Changing a minibinder against a Bacillota nucleoside phosphorylase domain

A tyrosine sits on a helix near the start of the target chain, in a site rich in lysines. The target is a nucleoside phosphorylase domain-containing protein from Bacillota, possibly just one domain of it, and the binder is a 92-residue helical miniprotein. All structures and outcomes here are computed predictions, with nothing measured in a lab.

Target: MIYITTAMYCEAKPFIKYLNLKRDNSIKKFQVFKNEQFVLIISGTGVISSSIATTYLLTEFNSKPSDTFINIGICGGKNKGLDKGEVVLCNKIIHHDTKRTYYSDIIFKHPFREGSLETFSNVVNKDMFSTIKGDIVDMEGAGTFKAASIFLPPHRIYCIKIVSDFLDSESLTKEEISKLLENKVPLISKWIKEIEDAYSLSYKIFTDEEEKVLEIVTKNLKLTITMEYKLRELAKYYKIHSKDLIEVIKPFLNITSKTKKEGKDYFERLKKRLSPF

Starting binder: NLDDRLEDIFSFVEQNEDVFAEIVKAALSQVDPDNKELKEILKEVLELGDDAEAIQEKLRERLEQFEPSAVKVAEQLYDAFMEAQEDVFNAR

Modelled complex:
């Protein structure tokens, strides 16, 4: 399942039309639009509203670690190399107020600009230009990323932003925002479907040797069912990139954790080695 | 089709019953001044206050009068409600 959050209806409308999403009229607290592949929620503007809506979405629809979450919306550009209407796939998300930084694990080829996003609690204008650390700014991305990270691994969480302005300016109308996104919806939707197809590739996936190695690591590190699932998804992706799965796991085969905390610490190291991209 | 659009509109009215008059007022201030038909529908709906059944009945009657354009007008109305709802919630 692919989950989408947008802040505003005008941002959602081009996707609703293009993907042929139907309103879920059984949900009274939020505006939700879905089909067999996608569930989109309109969150409202800001970190608080977007975090609440993302948490609701991923809870209500019983999200799995194998699902995908994407925050889509407009942004302000700081970087002079950006153009209005340009699509930015965020590789780094900075929450301005807390100074926390999140990283999206972008592991697939894509047609977008990569950049850092800085999420603010208030509207950003050019007076604040010198305080901005990100290439682009918004009001939702860090909130949605943090909320989604409770449910999904970092390689399943994305922020895709379309440059609407350069902090110097006159507000776009809701119609202008919808038009800006409408021009980019086919490209964005195509990439989302391509990454889902790549994840859903029915390998039967691990050789007997690879399966044995994964079982040994799972047992010896005392991984939970959720941790084992994350391990196997990362291992699947690592193998798809024509990487030697056994060689990357090999340093961990002789480790037997005495506690769940120790096992979790080694698991974090193993996750980093499986996500070098 | 019109029935699908009406279902969305009717569910919107029910979900927003306690603030619907505020939403209609916001929609009236935001719709294209040259869209006289949409403005007239919104004025008629505003006169019905918070009577959800009367509002839904009025909306059905008015939208059916726009055949064959009824689906287009219903979509415009729904968009106006959705955008106005956001503005009402942001103002609070």
């Amino acid at each position: 399942m692919i989950y989408i959050t947008t802040a505003m209806y005008c941002e959602a409308k081009p996707f609703i039309k293009y993907l042929n999403l139907k309103r879920d009229n059984s949900i009274k607290k939020f505006q939700v639009f879905k089909n067999e592949q996608f569930v989109l929620i309109i969150s409202g503007t800001g970190v608080i509203s977007s975090s609440i809506a993302t948490t609701y979405l991923l809870t209500e629809f019983n999200s799995k670690p194998s699902d995908t979450f994407i925050n889509i919306g407009i942004c302000g550009g700081k970087n002079k190399g950006l153009d209005k209407g340009e699509v930015v796939l965020c590789n780094k998300i900075i929450h301005h107020d807390t100074k926390r930084t999140y990283y999206s694990d972008i592991i697939f080829k894509h047609p977008f600009r990569e950049g850092s996003l800085e999420t603010f609690s208030n509207v950003v204008n050019k007076d604040m230009f010198s305080t901005i650390k990100g290439d682009i700014v918004d009001m939702e991305g860090a909130g949605t990323f943090k909320a989604a990270s409770i449910f999904l691994p970092p390689h399943r969480i994305y922020c895709i932003k379309i440059v609407s302005d350069f902090l110097d300016s006159e507000s776009l109308t809701k119609e202008e925002i919808s038009k800006l996104l409408e021009n980019k919806v086919p490209l964005i939707s195509k990439w989302i479907k391509e990454i889902e197809d790549a994840y859903s590739l029915s390998y039967k996936i691990f050789t007997d040797e690879e399966e044995k190695v994964l079982e040994i690591v799972t047992k010896n590190l005392k991984l939970t069912i959720t941790m084992e699932y994350k391990l196997r998804e990362l291992a699947k992706y690592y193998k798809i990139h024509s990487k030697d799965l056994i060689e990357v796991i090999k340093p961990f085969l002789n480790i037997t954790s005495k506690t769940k905390k120790e096992g979790k610490d080694y698991f974090e190291r193993l996750k980093k080695r499986l996500s070098p991209f | 089709n019109l029935d699908d659009r009406l279902e969305d509109i009717f569910s919107f009215v029910e979900q927003n019953e306690d603030v619907f008059a505020e939403i209609v007022k916001a929609a009236l201030s935001q719709v294209d001044p040259d869209n006289k038909e949409l403005k007239e529908i919104l004025k008629e709906v505003l006169e019905l206050g918070d009577d959800a059944e009367a509002i839904q009945e009025k909306l059905r009657e008015r939208l059916e009068q726009f055949e064959p354009s009824a689906v287009k007008v219903a979509e415009q109305l729904y968009d106006a409600f959705m955008e106005a709802q956001e503005d009402v919630f942001n103002a609070r």

Changes are always in the binder. Each variant is built on and compared with the current lead, initially the starting design.

Q: What is the predicted effect of D79R with E86R on binding?

A: Negative, strongly so. In binder helix 5, Asp79 hydrogen-bonds to target Tyr9 and forms a salt bridge with Lys13, while Glu86 lies against target Met8 and Tyr9, bonding to the latter's backbone. The variant has no reliable pose, perhaps because this lysine-rich surface repels the arginines.

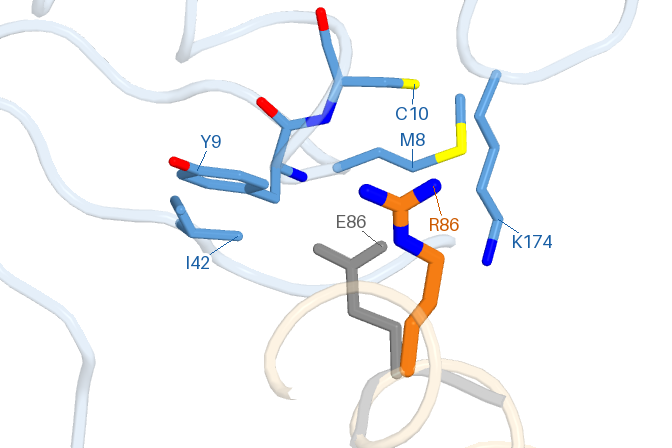
E86R overlaid on the earlier pose near target Met8 and Tyr9, with the old side chain gray, the new one orange and target residues blue. In every panel, a dashed line is a polar contact in that particular model; the discussion ignores those that don't recur across predictions.

Q: Are E83M and E86R expected to hurt binding?

A: Yes, badly. Binder Glu83, also in helix 5, rests against target Lys174. With it and Glu86 replaced, no convincing complex emerges. E86R is common to both setbacks, but its share is unknown.

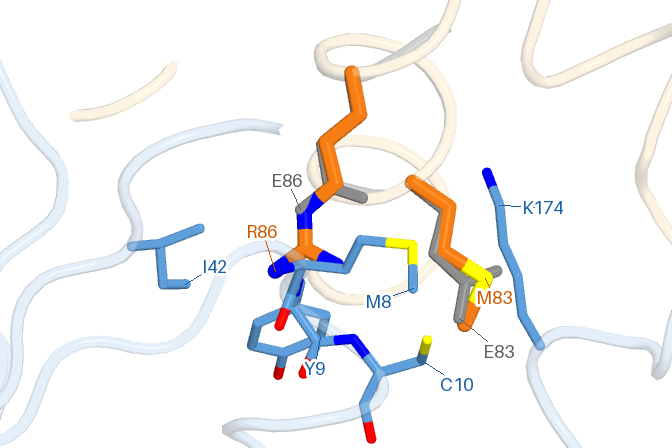
E86R and E83M overlaid on the earlier pose near target Met8, Tyr9 and Lys174.

Q: Does the V24S, Q85E variant lose predicted affinity?

A: No, it gains a great deal. Position 24, in helix 2, makes no lasting target contact either way. Glu85 keeps the glutamine's hydrogen bond to target Gln31, packs against that residue and adds a salt bridge to target Arg23. Binder Asp8 also pairs with target Lys22. The new acid is the likelier cause, though it is not tested alone. This becomes the current lead, carrying both changes forward.

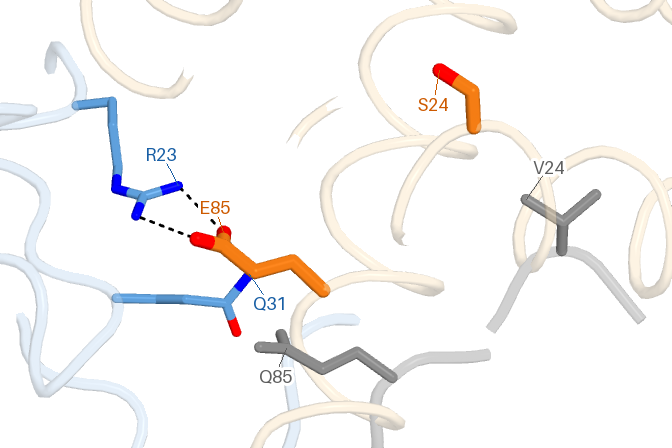
Q85E and V24S, with target Arg23 and Gln31.

Q: In what direction, if any, would R5Y with E86Q move predicted binding?

A: Downward. Arg5, in helix 1, sits near the like charge of target Lys22, whereas tyrosine only grazes target Lys17. Gln86 leaves target Met8 and Tyr9 for Gln31. Losing the bond to Tyr9's backbone may outweigh any relief from repulsion.

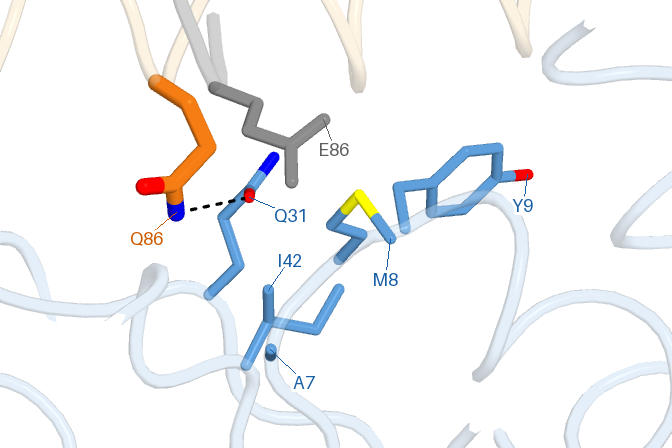
E86Q, with target Met8, Tyr9 and Gln31.

Q: What is the modelled effect of N16S with E85P on binding?

A: Strongly negative. Ser16, in helix 1, loses the asparagine's hydrogen bond to target Asn25, and Pro85 gives up target Arg23 and Gln31. Proline lacks a backbone NH and may distort helix 5, which would explain why binder Glu86 also loses its hydrogen bond.

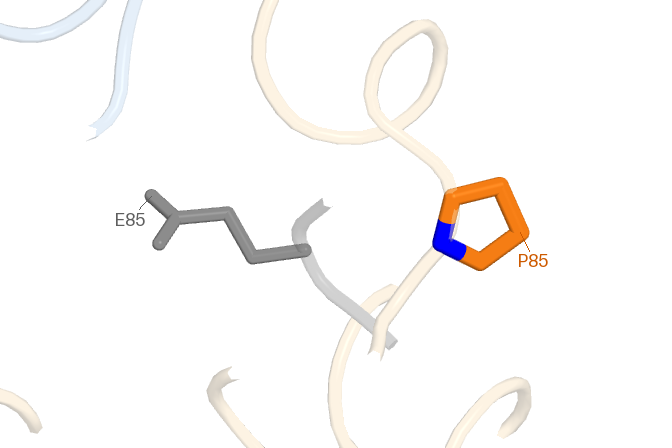
E85P, with the old binder overlaid on the new pose and no target residue near enough to draw.

Q: Do F12E and E83S hurt predicted binding?

A: Yes, greatly. Phe12, in helix 1, packs against target Arg23, and glutamate keeps that contact while adding a salt bridge. However, Ser83 scarcely reaches target Tyr9, where the lead's Glu83 rests, and binder Glu85 loses its bond to target Gln31. A new salt bridge does not guarantee a better design.

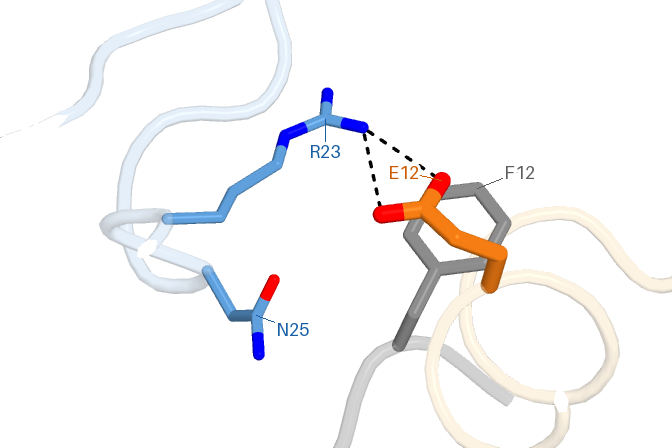
F12E, with target Arg23 and Asn25.

Q: Is the F12Y, M82V variant expected to lose affinity?

A: Yes, a lot. Tyr12 only brushes target Arg23. Met82, in helix 5, spans target Tyr9, Arg23 and Phe33, but valine packs against Tyr9 alone, though the backbone bond to target Gln31 survives. Binder Phe89 also leaves target Phe30 and Gln31. Looser packing plausibly explains the drop.

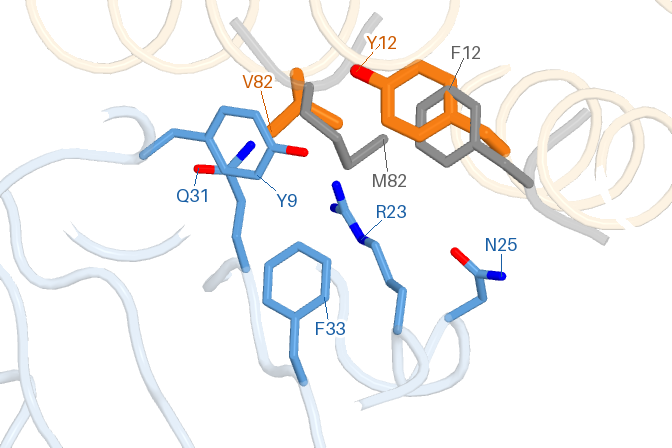
M82V and F12Y, with target Tyr9, Arg23 and Phe33.

Q: Which way, if at all, do K39R and Y78W move computed binding?

A: It stays about level. Position 39, in helix 3, has no stable target contact. Tyr78, in helix 5, skims target Tyr9, Arg23 and Phe33, while tryptophan settles against Arg23 without evident benefit. Neither change is kept.

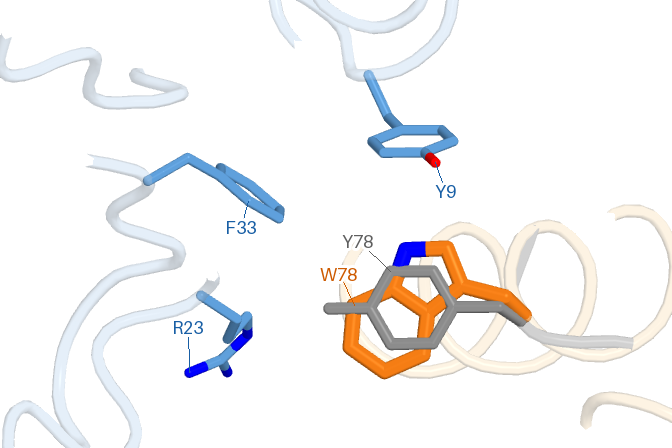
Y78W, with target Tyr9, Arg23 and Phe33.

Q: What is the predicted effect of E75K with E85D on binding?

A: Sharply negative, with no dependable pose. Lys75 puts positive charge where helix 5 grazes target Lys17. Aspartate keeps Glu85's charge but is one carbon shorter, and may struggle to reach target Arg23 and Gln31. Either could be responsible.

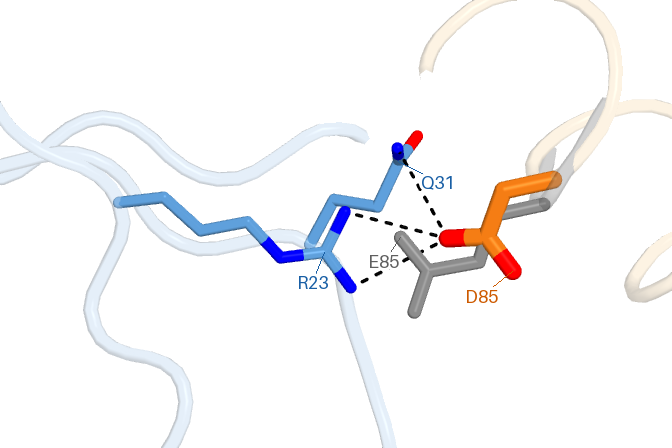
E85D, with target Arg23 and Gln31.

Q: Would D8A and E83A hurt modelled binding?

A: Yes, severely. Ala8, in helix 1, forfeits the salt bridge to target Lys22, and Ala83 hardly meets target Tyr9. Both remove negative charge facing a basic site, which may add to the cost.

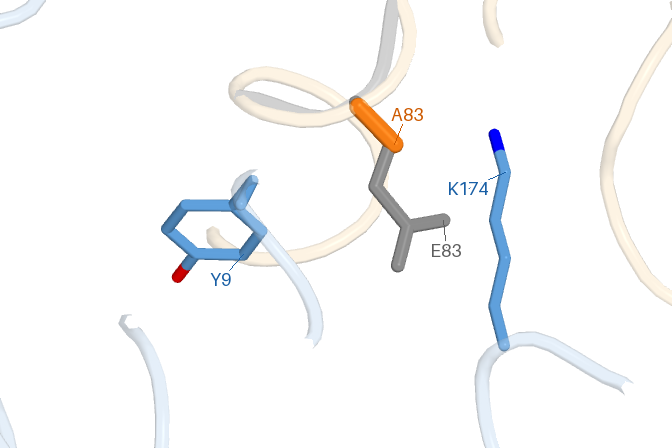
E83A, with target Tyr9 and Lys174.

Q: Does the E75D, D79G variant lose predicted affinity?

A: No, it is roughly preserved. Asp75 grazes target Lys17 just as glutamate does. Gly79 gives up the hydrogen bond to target Tyr9 and the salt bridge to Lys13, and the contacts do not explain why this costs so little. The current lead stays.

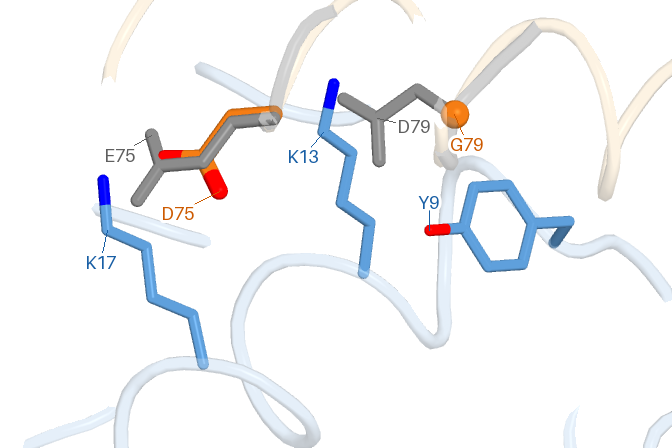
D79G and E75D, with target Tyr9, Lys13 and Lys17.

Q: In what direction, if any, would F12I with E86V move expected binding?

A: Far downward. Ile12 makes only slight contact with target Arg23. Val86 packs against target Ile42 instead of Met8 and Tyr9, and its side chain cannot hydrogen-bond. Helix 1 also loses bonds to target Lys22 and Lys28, suggesting a wider loosening.

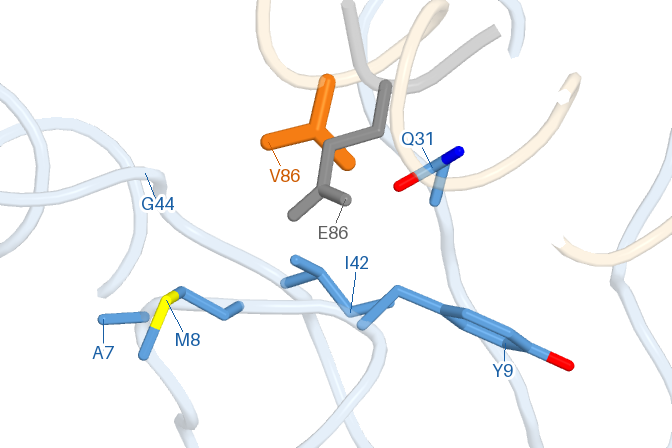
E86V, with target Met8, Tyr9 and Ile42.

Q: What is the computed effect of E75R with E83R on binding?

A: Very negative. Acids near target Lys17 and Tyr9 become arginines, and no credible pose results. Repulsion from the target's lysines is a reasonable inference.

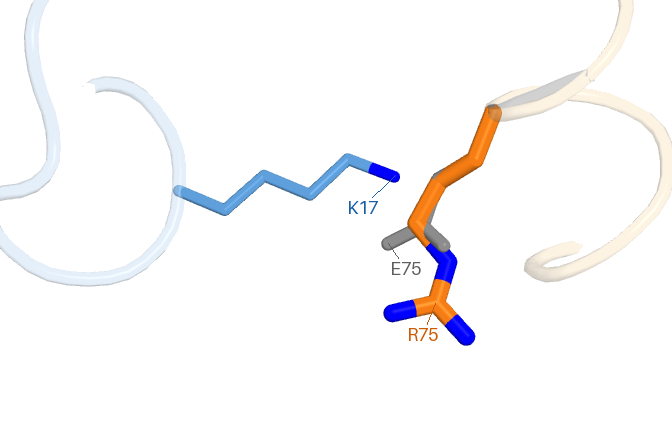
E75R overlaid on the earlier pose near target Lys17.

Q: Are R5V and Y78N predicted to hurt binding?

A: No, it is essentially unchanged. Val5 removes the like charge near target Lys22 and makes no lasting contact, while Asn78 just brushes target Tyr9. Both positions seem tolerant, which points to E86Q as the costly partner of R5Y earlier. Neither change is kept.

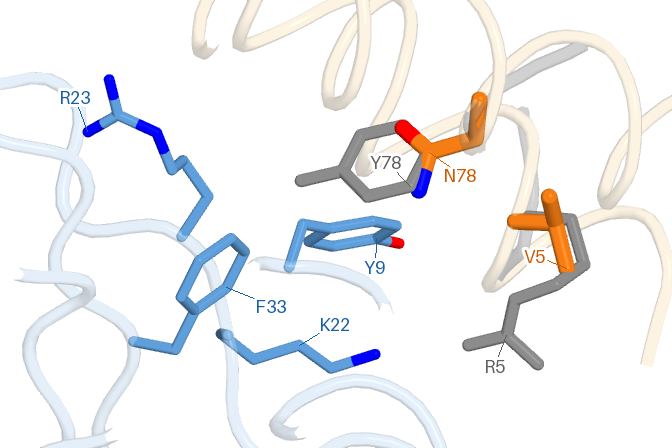
Y78N and R5V, with target Tyr9, Lys22, Arg23 and Phe33.

Q: Does the Y78F, E83R variant lose modelled affinity?

A: Yes, heavily, and its pose is uncertain. Phe78 merely drops a hydroxyl at a position that accepts tryptophan and asparagine. Suspicion therefore falls on Arg83, which replaces an acid resting on target Tyr9, near Lys174.

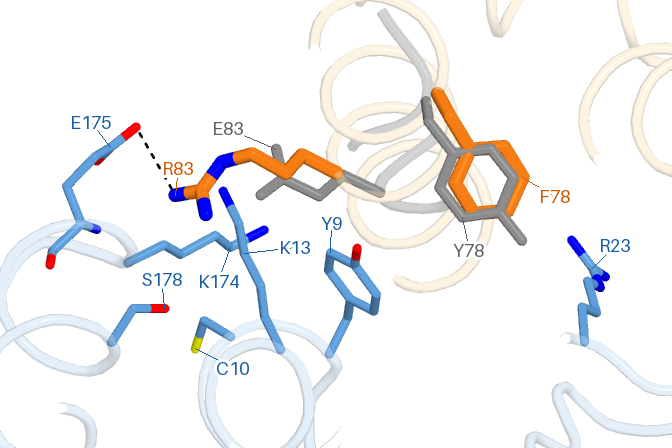
E83R and Y78F, with target Tyr9, Lys13, Arg23 and Lys174.

Q: Which way, if at all, would V19R with F89L move predicted binding?

A: Upward. Leu89, in helix 5, keeps the phenylalanine's packing against target loop residues Lys29 and Phe30 but leaves Gln31. In a binder loop, Val19 has no stable target contact, while Arg19 approaches the like charge of target Arg23. Neither obviously explains the gain, though a new hydrogen bond from binder Asn16 to target Lys28 may contribute. Both changes are kept.

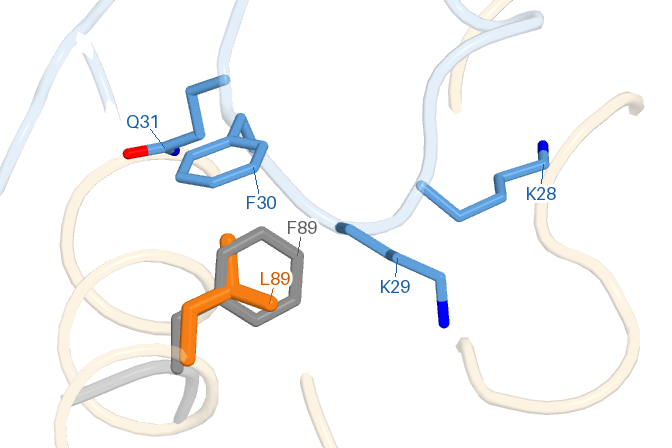
F89L, with target Lys28, Lys29, Phe30 and Gln31.

The best design overall carries V19R, V24S, Q85E and F89L. It is predicted to bind far better than the start, with a confidently modelled interface.

Final binder: NLDDRLEDIFSFVEQNEDRFAEISKAALSQVDPDNKELKEILKEVLELGDDAEAIQEKLRERLEQFEPSAVKVAEQLYDAFMEAEEDVLNAR

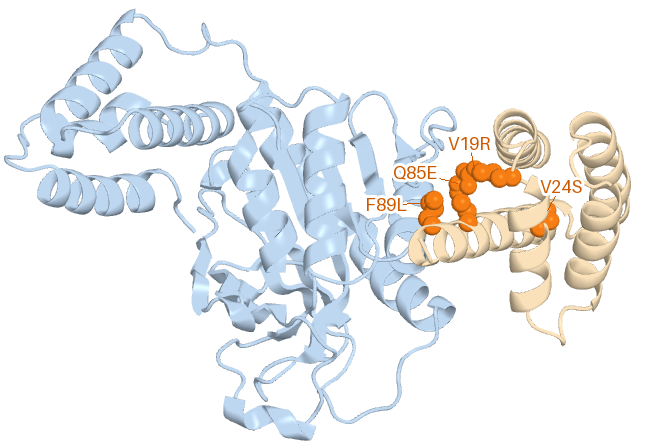
The final complex, with the target pale blue, the binder pale orange and side chains that differ from the start as orange spheres.

The predictions favor an acidic helix 5 against this basic site, although paired changes leave individual contributions uncertain. On the binder, they favor glutamate at 85 to reach target Arg23 and Gln31, at 86 to bond to the backbone of target Tyr9, and at 83, where every variant with a replacement fares far worse. They also favor long, nonpolar Met82 against target Tyr9 and Phe33, and Leu89 against the target's Lys29 and Phe30. In helix 1, Phe12 is best retained, as is Asp8 opposite target Lys22.

Binder positions 5 and 78 look permissive, and even Asp79's bonds appear dispensable. The predictions argue against positive charge at 75, 79, 83 or 86, proline or a shorter acid at 85, and a short, branched side chain at 82 or 86.